Client: The target is a MarR family winged helix-turn-helix transcriptional regulator from Actinomycetes.

Target sequence: MSDEAALDELERSLAAVAQHLAGRATAGDLAERCGFELPPASWALLEHLDDHGPLRVSDIAACHGVDVSSITPRLKRLEQAGLVTRARDRADARSFLISIAPEGARALESVHAARRETLRQALAGTDPAFVAGAATVLRRLSDHLAQESHVAPR

Starting binder: SRQKEFEKLMDEAFDEWDEKVGPGNPWASPIYMYTAFEYRIALKEGKSAEEFKKILREILNLDAD

Structure prediction before any mutation:
Amino acid sequence: MSDEAALDELERSLAAVAQHLAGRATAGDLAERCGFELPPASWALLEHLDDHGPLRVSDIAACHGVDVSSITPRLKRLEQAGLVTRARDRADARSFLISIAPEGARALESVHAARRETLRQALAGTDPAFVAGAATVLRRLSDHLAQESHVAPR
Amino acid sequence: SRQKEFEKLMDEAFDEWDEKVGPGNPWASPIYMYTAFEYRIALKEGKSAEEFKKILREILNLDAD
């Protein structure tokens, strides 16, 4: 397969996967798995904190590309649900850092379990070396696209 | 403001999307982050509310049968 043909196939495959994930998610009612519902924006905030936290509210707003005034009510809902906590920043006592709480981390374990189940079913019988190779390629692509992002950490 | 208007459009689109595909799609987080990226581009390029709403509906496949 030529280098150009492989890139064409990769481009089409990425677009198709993105469309299917948005269109008709199969199986796995997440509310049933974890016993509560959250809006997509709140799941995104929670996962961001798990990956990169603790973070200041301004850092979260910058990464999500929204105003701080939009983040504050989402954080309040997550705090009230016991999914995040905040603490004074030891380096700056006038700042607060937002962290995922243990219950928030457990909720994300349910998300990841559901995602893994989908992958396990879709990739049944696929050579594990191909799966590992795909993960490497997607990691390189993800790292490259993050460098081109206009959103920078403070 | 335009920013507040776009954020409201995002909220409305995701409410419809969540209802269409059922509560708690496990891929909601990365899908949301993709639309947040498109929101920043739409603001920077000065797109109209109608243009941005169309982009959201295409990404979320809301006008498909």
């Amino acid at each position: 397969m030529s280098d150009e043909a492989a890139l064409d196939e990769l481009e089409r495959s990425l677009a198709a996967v993105a469309q299917h994930l948005a269109g008709r998610a199969t199986a796995g009612d997440l509310a049933e798995r974890c016993g509560f519902e959250l809006p997509p924006a709140s799941w995104a905030l929670l996962e961001h904190l798990d990956d990169h936290g603790p973070l200041r509210v301004s850092d979260i707003a910058a990464c999500h590309g929204v105003d701080v005034s939009s983040i504050t009510p989402r954080l309040k809902r997550l705090e009230q649900a016991g999914l995040v906590t905040r603490a004074r920043d030891r380096a700056d006592a006038r700042s607060f850092l937002i962290s995922i709480a243990p219950e928030g981390a457990r909720a994300l374990e349910s998300v990841h379990a559901a995602r893994r189940e989908t992958l396990r079913q879709a990739l049944a019988g696929t050579d594990p070396a191909f799966v590992a190779g795909a993960a490497t390629v997607l990691r390189r692509l993800s790292d490259h696209l993050a460098q081109e992002s206009h959103v920078a950490p403070r | 403001s335009r920013q507040k208007e776009f954020e409201k459009l995002m909220d409305e689109a995701f409410d419809e999307w969540d209802e269409k595909v059922g509560p708690g799609n496990p891929w909601a987080s990365p899908i949301y982050m993709y639309t947040a990226f498109e929101y920043r581009i739409a603001l920077k390029e000065g797109k109209s509310a109608e243009e941005f709403k169309k982009i959201l509906r295409e990404i979320l496949n809301l006008d498909a049968d």

All structures and outcomes here are computed, not measured. What do the binder edits Asp18→Tyr and Glu58→Lys do?

Consultant: Together they are expected to help, and this design becomes the incumbent. Neither old residue makes steady contact. Tyr18 rests on target Pro40 and hydrogen-bonds to the backbone of target Leu38, while Lys58's backbone bonds to target Gln19. Either edit could be responsible.

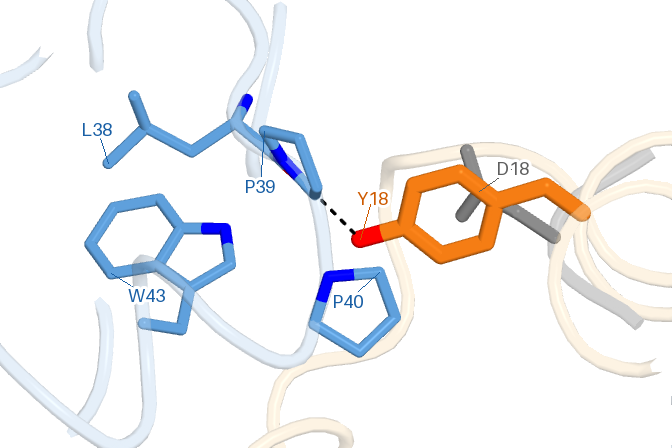
Asp18→Tyr, with the old side chain gray, the new one orange, and target Leu38, Pro39, Pro40 and Trp43 blue. In every panel, a dashed line is a polar contact in that particular model; the discussion ignores those that don't recur across predictions.

Client: What about Ile31→Ala?

Consultant: That is a far poorer predicted binder. Ile31, in the binder's second helix, lies against target Leu21 and Ala22. With alanine, no reliable binding pose emerges, perhaps because a methyl group cannot cover that hydrophobic patch.

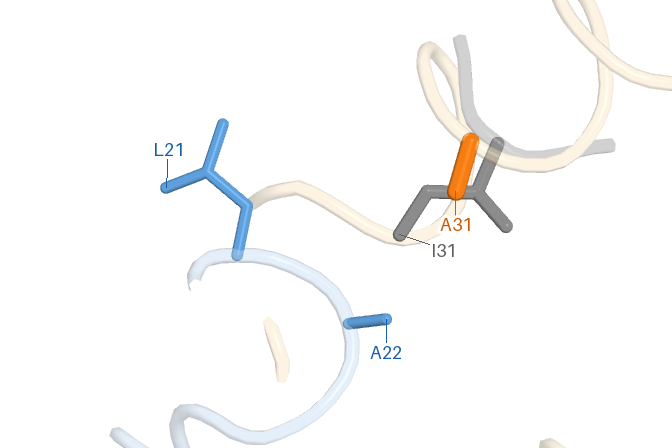
Ile31→Ala beside target Leu21 and Ala22.

Client: And Ile59→Val, in the third helix?

Consultant: It is expected to hurt. Isoleucine grazes target Gln19 and Ala22, valine only Ala22. Binder Pro26 also loses its packing against target Arg115, but these small shifts offer no clear explanation.

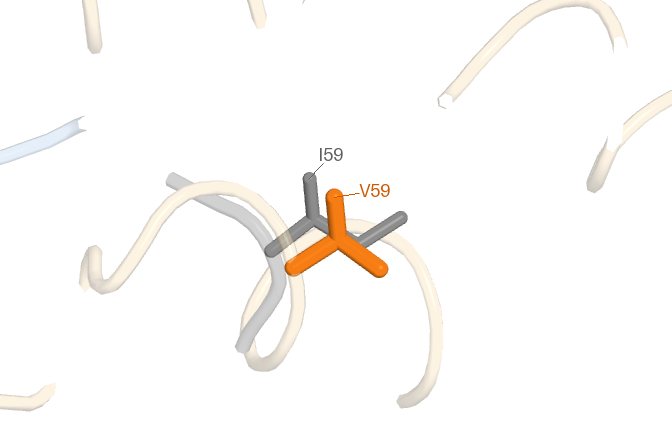
Ile59→Val in the binder.

Client: How does Asn61→Gln fare, in the tail?

Consultant: It is predicted to be tolerated, with no real gain, so the incumbent stays. Asparagine hydrogen-bonds to target Gln19; the longer glutamine bonds to that residue's backbone and leans against it, apparently an even trade.

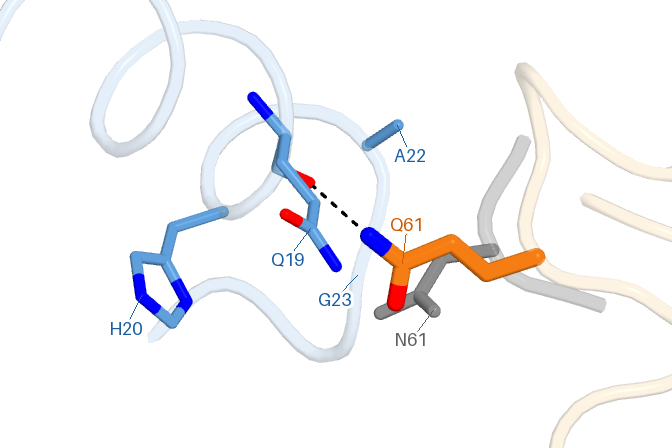
Asn61→Gln near target Gln19 and His20.

Client: Ser29→Thr, early in the second helix?

Consultant: This is predicted to be very damaging. Both residues touch target Ala44 and hydrogen-bond to target Glu47, but threonine loses serine's contact with target Trp43. Its extra methyl may crowd a tight spot.

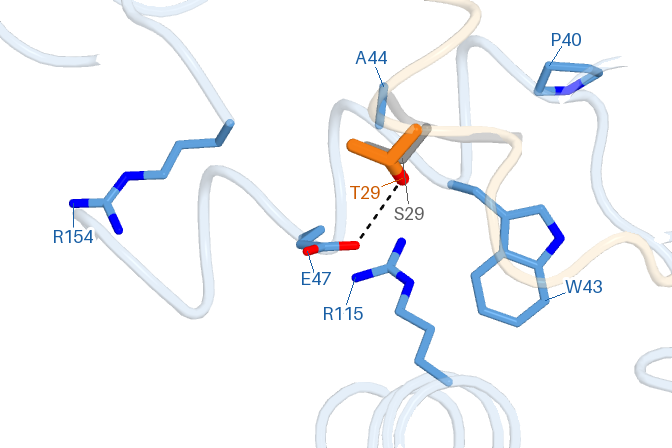
Ser29→Thr with target Trp43, Ala44 and Glu47.

Client: What does Pro26→Thr do, in the loop before that helix?

Consultant: The result is expected to be a weaker binder. Contact with target Ala114 and a backbone hydrogen bond to target Arg115 survive, but packing against Arg115 goes. Proline's ring may both supply surface and stiffen the loop.

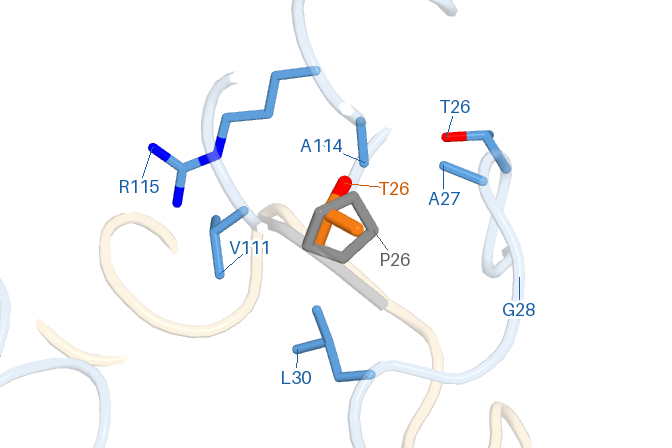
Pro26→Thr near target Ala114 and Arg115.

Client: And Asn25→Phe with Trp27→Tyr, in the same loop?

Consultant: They are expected to hurt badly. Asn25 hydrogen-bonds to the target's Thr26 and Leu21 backbone, and Trp27 lies against target Leu21 and Arg115. The variant cannot be placed reliably; losing either the polar amide or the larger ring might be why.

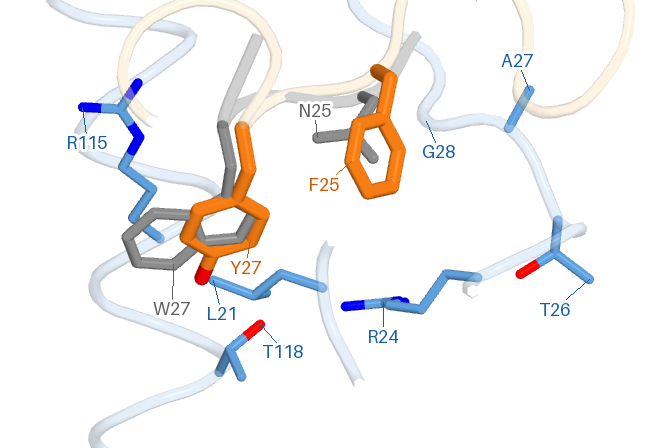
Asn25→Phe and Trp27→Tyr with target Leu21, Thr26 and Arg115.

Client: How about Val21→Ala with Asn61→Asp?

Consultant: They give a poorer predicted binder. Val21, in the first helix, sits against target Ala27, which alanine only brushes. Asp61 touches target Gln19 without asparagine's hydrogen bond. Either loss could matter.

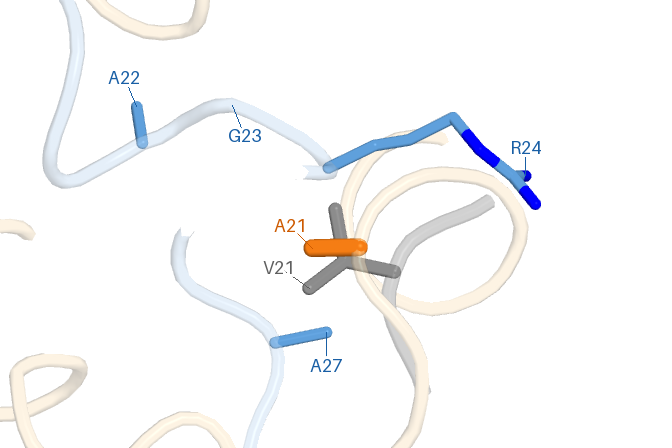
Val21→Ala near target Arg24 and Ala27.

Client: Lys20→Leu with Trp27→Asp?

Consultant: The pair is predicted to be severely damaging, leaving no trustworthy pose. Lys20 has no steady contact, whereas aspartate removes the ring that meets target Leu21 and Arg115. That points to Trp27, though no round changes it alone.

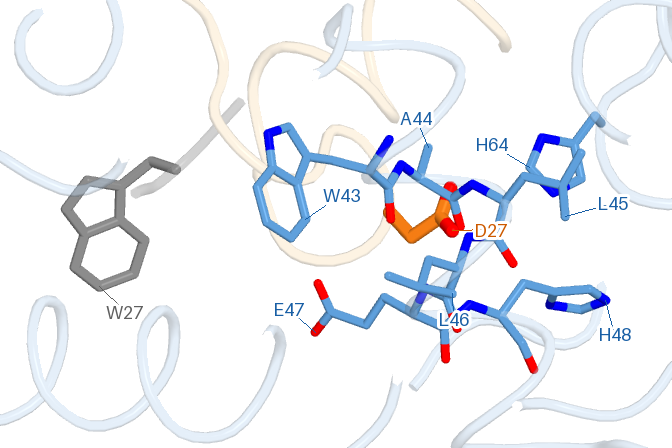
Trp27→Asp overlaid on the earlier design's pose, with target Trp43, Glu47 and His64.

Client: What happens with Tyr18→Lys and Ile31→Leu?

Consultant: They are predicted to be tolerated but no better, and are not kept. Leucine, as bulky and hydrophobic as isoleucine, still covers target Leu21 and Ala22. Lys18 gives up tyrosine's contacts and just grazes target Glu37, so those contacts may be dispensable, unless leucine compensates.

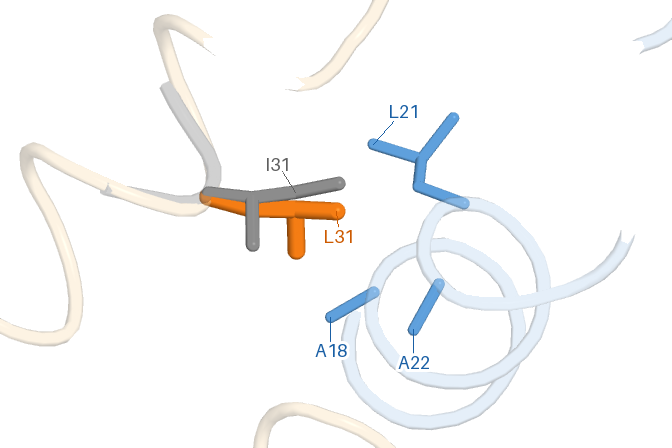
Ile31→Leu with target Ala18, Leu21 and Ala22.

Client: And Lys20→Gln with Ser29→His?

Consultant: That design is expected to be a much weaker binder, and its pose is uncertain. Lys20 has no steady contact to lose. Histidine plausibly cannot fit where serine meets target Trp43, Ala44 and Glu47, though the edits are not separated.

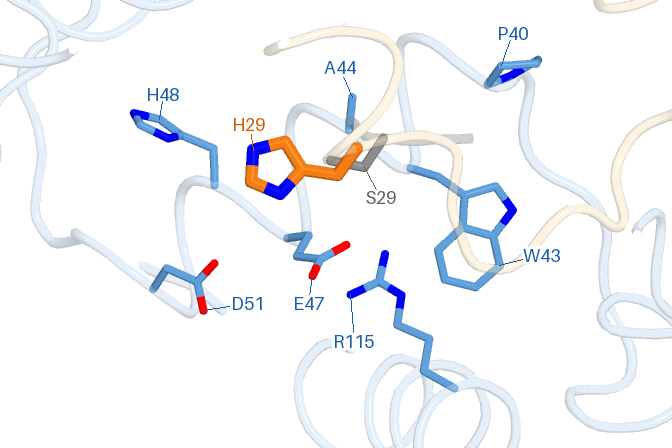
Ser29→His among target Trp43, Ala44 and Glu47.

Client: Glu7→Asp with Ile31→Phe?

Consultant: These are expected to hurt. In the first helix, the shorter Asp7 loses glutamate's hydrogen bond to target Ser70. Phe31 still meets target Leu21 and Ala22, but binder Asn25 loses its bond to that leucine's backbone. Shorter reach or added bulk could be responsible.

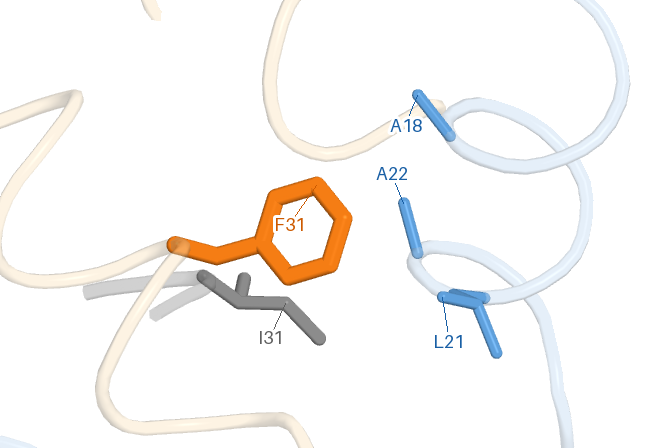
Ile31→Phe beside target Ala18, Leu21 and Ala22.

Client: What about Ser29→Gly?

Consultant: It gives a far better predicted binder, the new incumbent. Glycine gives up the hydrogen bond to target Glu47 and only skims target Pro40, Trp43 and Ala44, while binder Pro30 gains contact with target Arg115. Removing the side chain may let the helix settle more comfortably, which fits the threonine and histidine results.

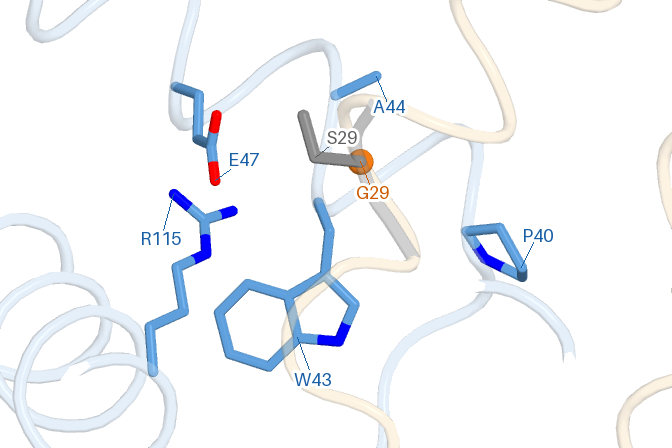
Ser29→Gly with target Trp43, Ala44, Glu47 and Arg115.

Client: How do Pro23→Lys and Asn61→Gln fare?

Consultant: They are predicted to be very damaging. In the binder's loop, Pro23's contact with target Glu37 gives way to a backbone bond between Lys23 and target Gly28. Gln61 bonds to target Gln19's backbone, as it does when tolerated alone, so a loop reshaped by losing proline is the likelier cause.

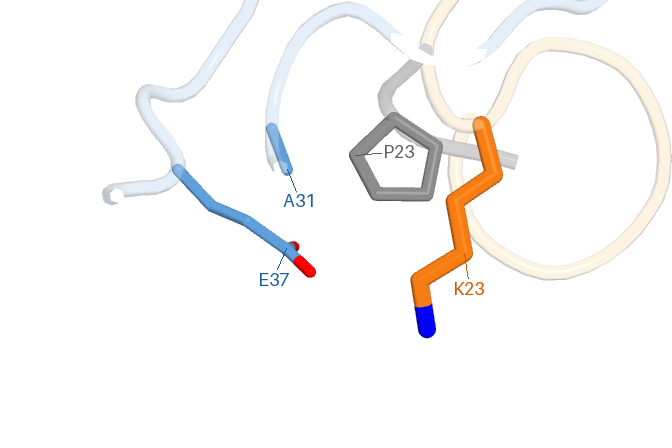
Pro23→Lys near target Ala31 and Glu37.

Client: Tyr39→Asn with Ile59→Arg?

Consultant: A weaker binder is expected. Tyr39, in the second helix, rests on target Val66, while the smaller asparagine hardly reaches target Gly65. Binder position 59 stays marginal either way. Lost aromatic packing is a plausible cause, but arginine may contribute.

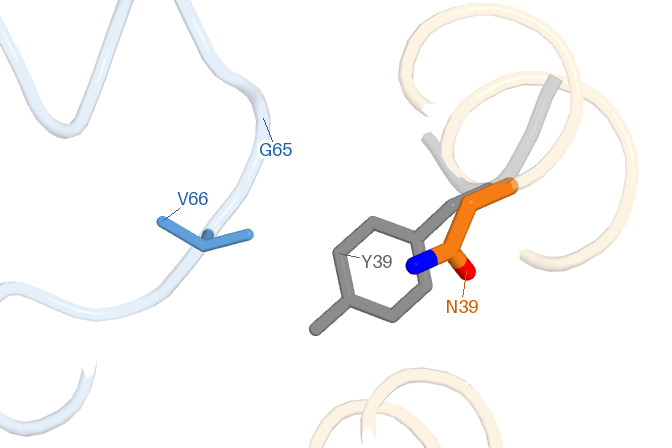
Tyr39→Asn beside target Gly65 and Val66.

Client: And Ile31→Tyr?

Consultant: It is expected to hurt. Tyrosine keeps contact with target Leu21 and Ala22 and adds hydrogen bonds to the backbones of target Ala18 and Ala22. Those bonds apparently do not repay fitting a large, polar ring into this patch.

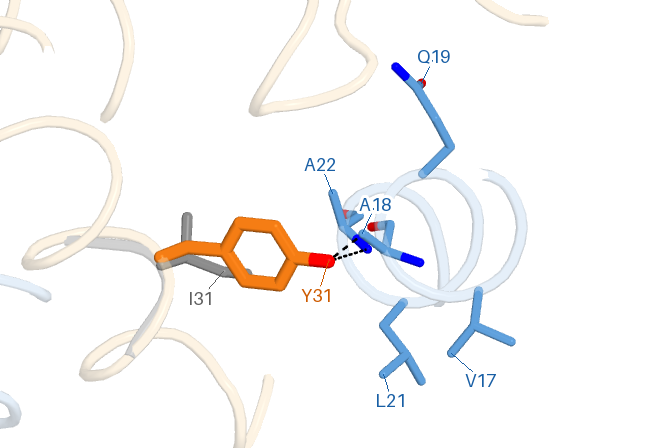
Ile31→Tyr with target Ala18, Leu21 and Ala22.

Client: What do Ala36→Leu and Asn61→Gln do?

Consultant: They are predicted to be advantageous, and both are kept. In the second helix, Leu36 packs against target His64, which alanine scarcely reaches. Gln61 bonds to target Gln19's backbone, where the incumbent's asparagine makes only glancing contact. Leucine may fill a gap, but neither edit is tried alone on this incumbent.

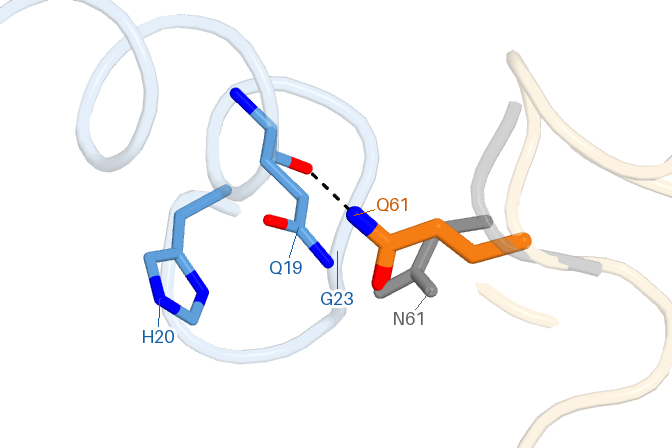
Asn61→Gln near target Gln19, His20 and Gly23.

Client: Which design comes out best overall?

Consultant: That one, a far better predicted binder than the start, with a confidently modelled interface. It carries Asp18→Tyr, Ser29→Gly, Ala36→Leu, Glu58→Lys and Asn61→Gln.

Final binder: SRQKEFEKLMDEAFDEWYEKVGPGNPWAGPIYMYTLFEYRIALKEGKSAEEFKKILRKILQLDAD

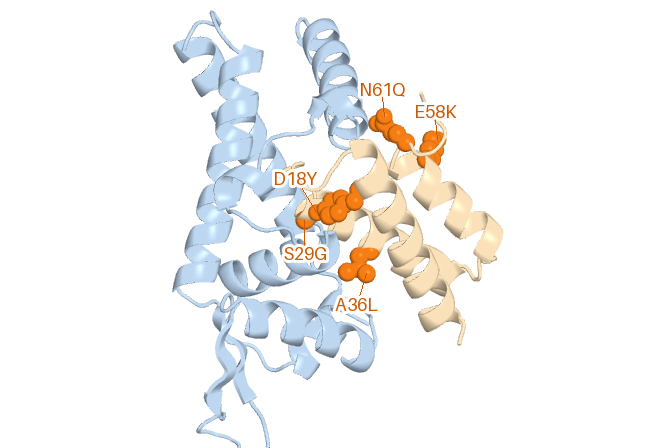
The final complex, with the target pale blue, the binder pale orange and side chains that differ from the start as orange spheres.

Client: So what does this target want from a binder?

Consultant: The predictions favor a close fit along the binder's loop and second helix. The clearest preferences are glycine at 29 and a medium aliphatic side chain at 31, against target Leu21 and Ala22. They also favor keeping Pro26 and, on evidence from paired edits, Pro23, Asn25 and Trp27.

Binder Glu7, Leu36, Tyr39 and Gln61 likewise have support only from pairs, and Tyr18 may be replaceable. Binder Phe14, Trp17 and Tyr32 surround target Pro40 with aromatic rings, and binder Met33 meets target Ala44 and His64, though no round tests those four.

The predictions disfavor added bulk at binder position 29, alanine or aromatic rings at 31, and replacing the loop's prolines or tryptophan. At 29 and 31, fit appears to count for more than extra hydrogen bonds.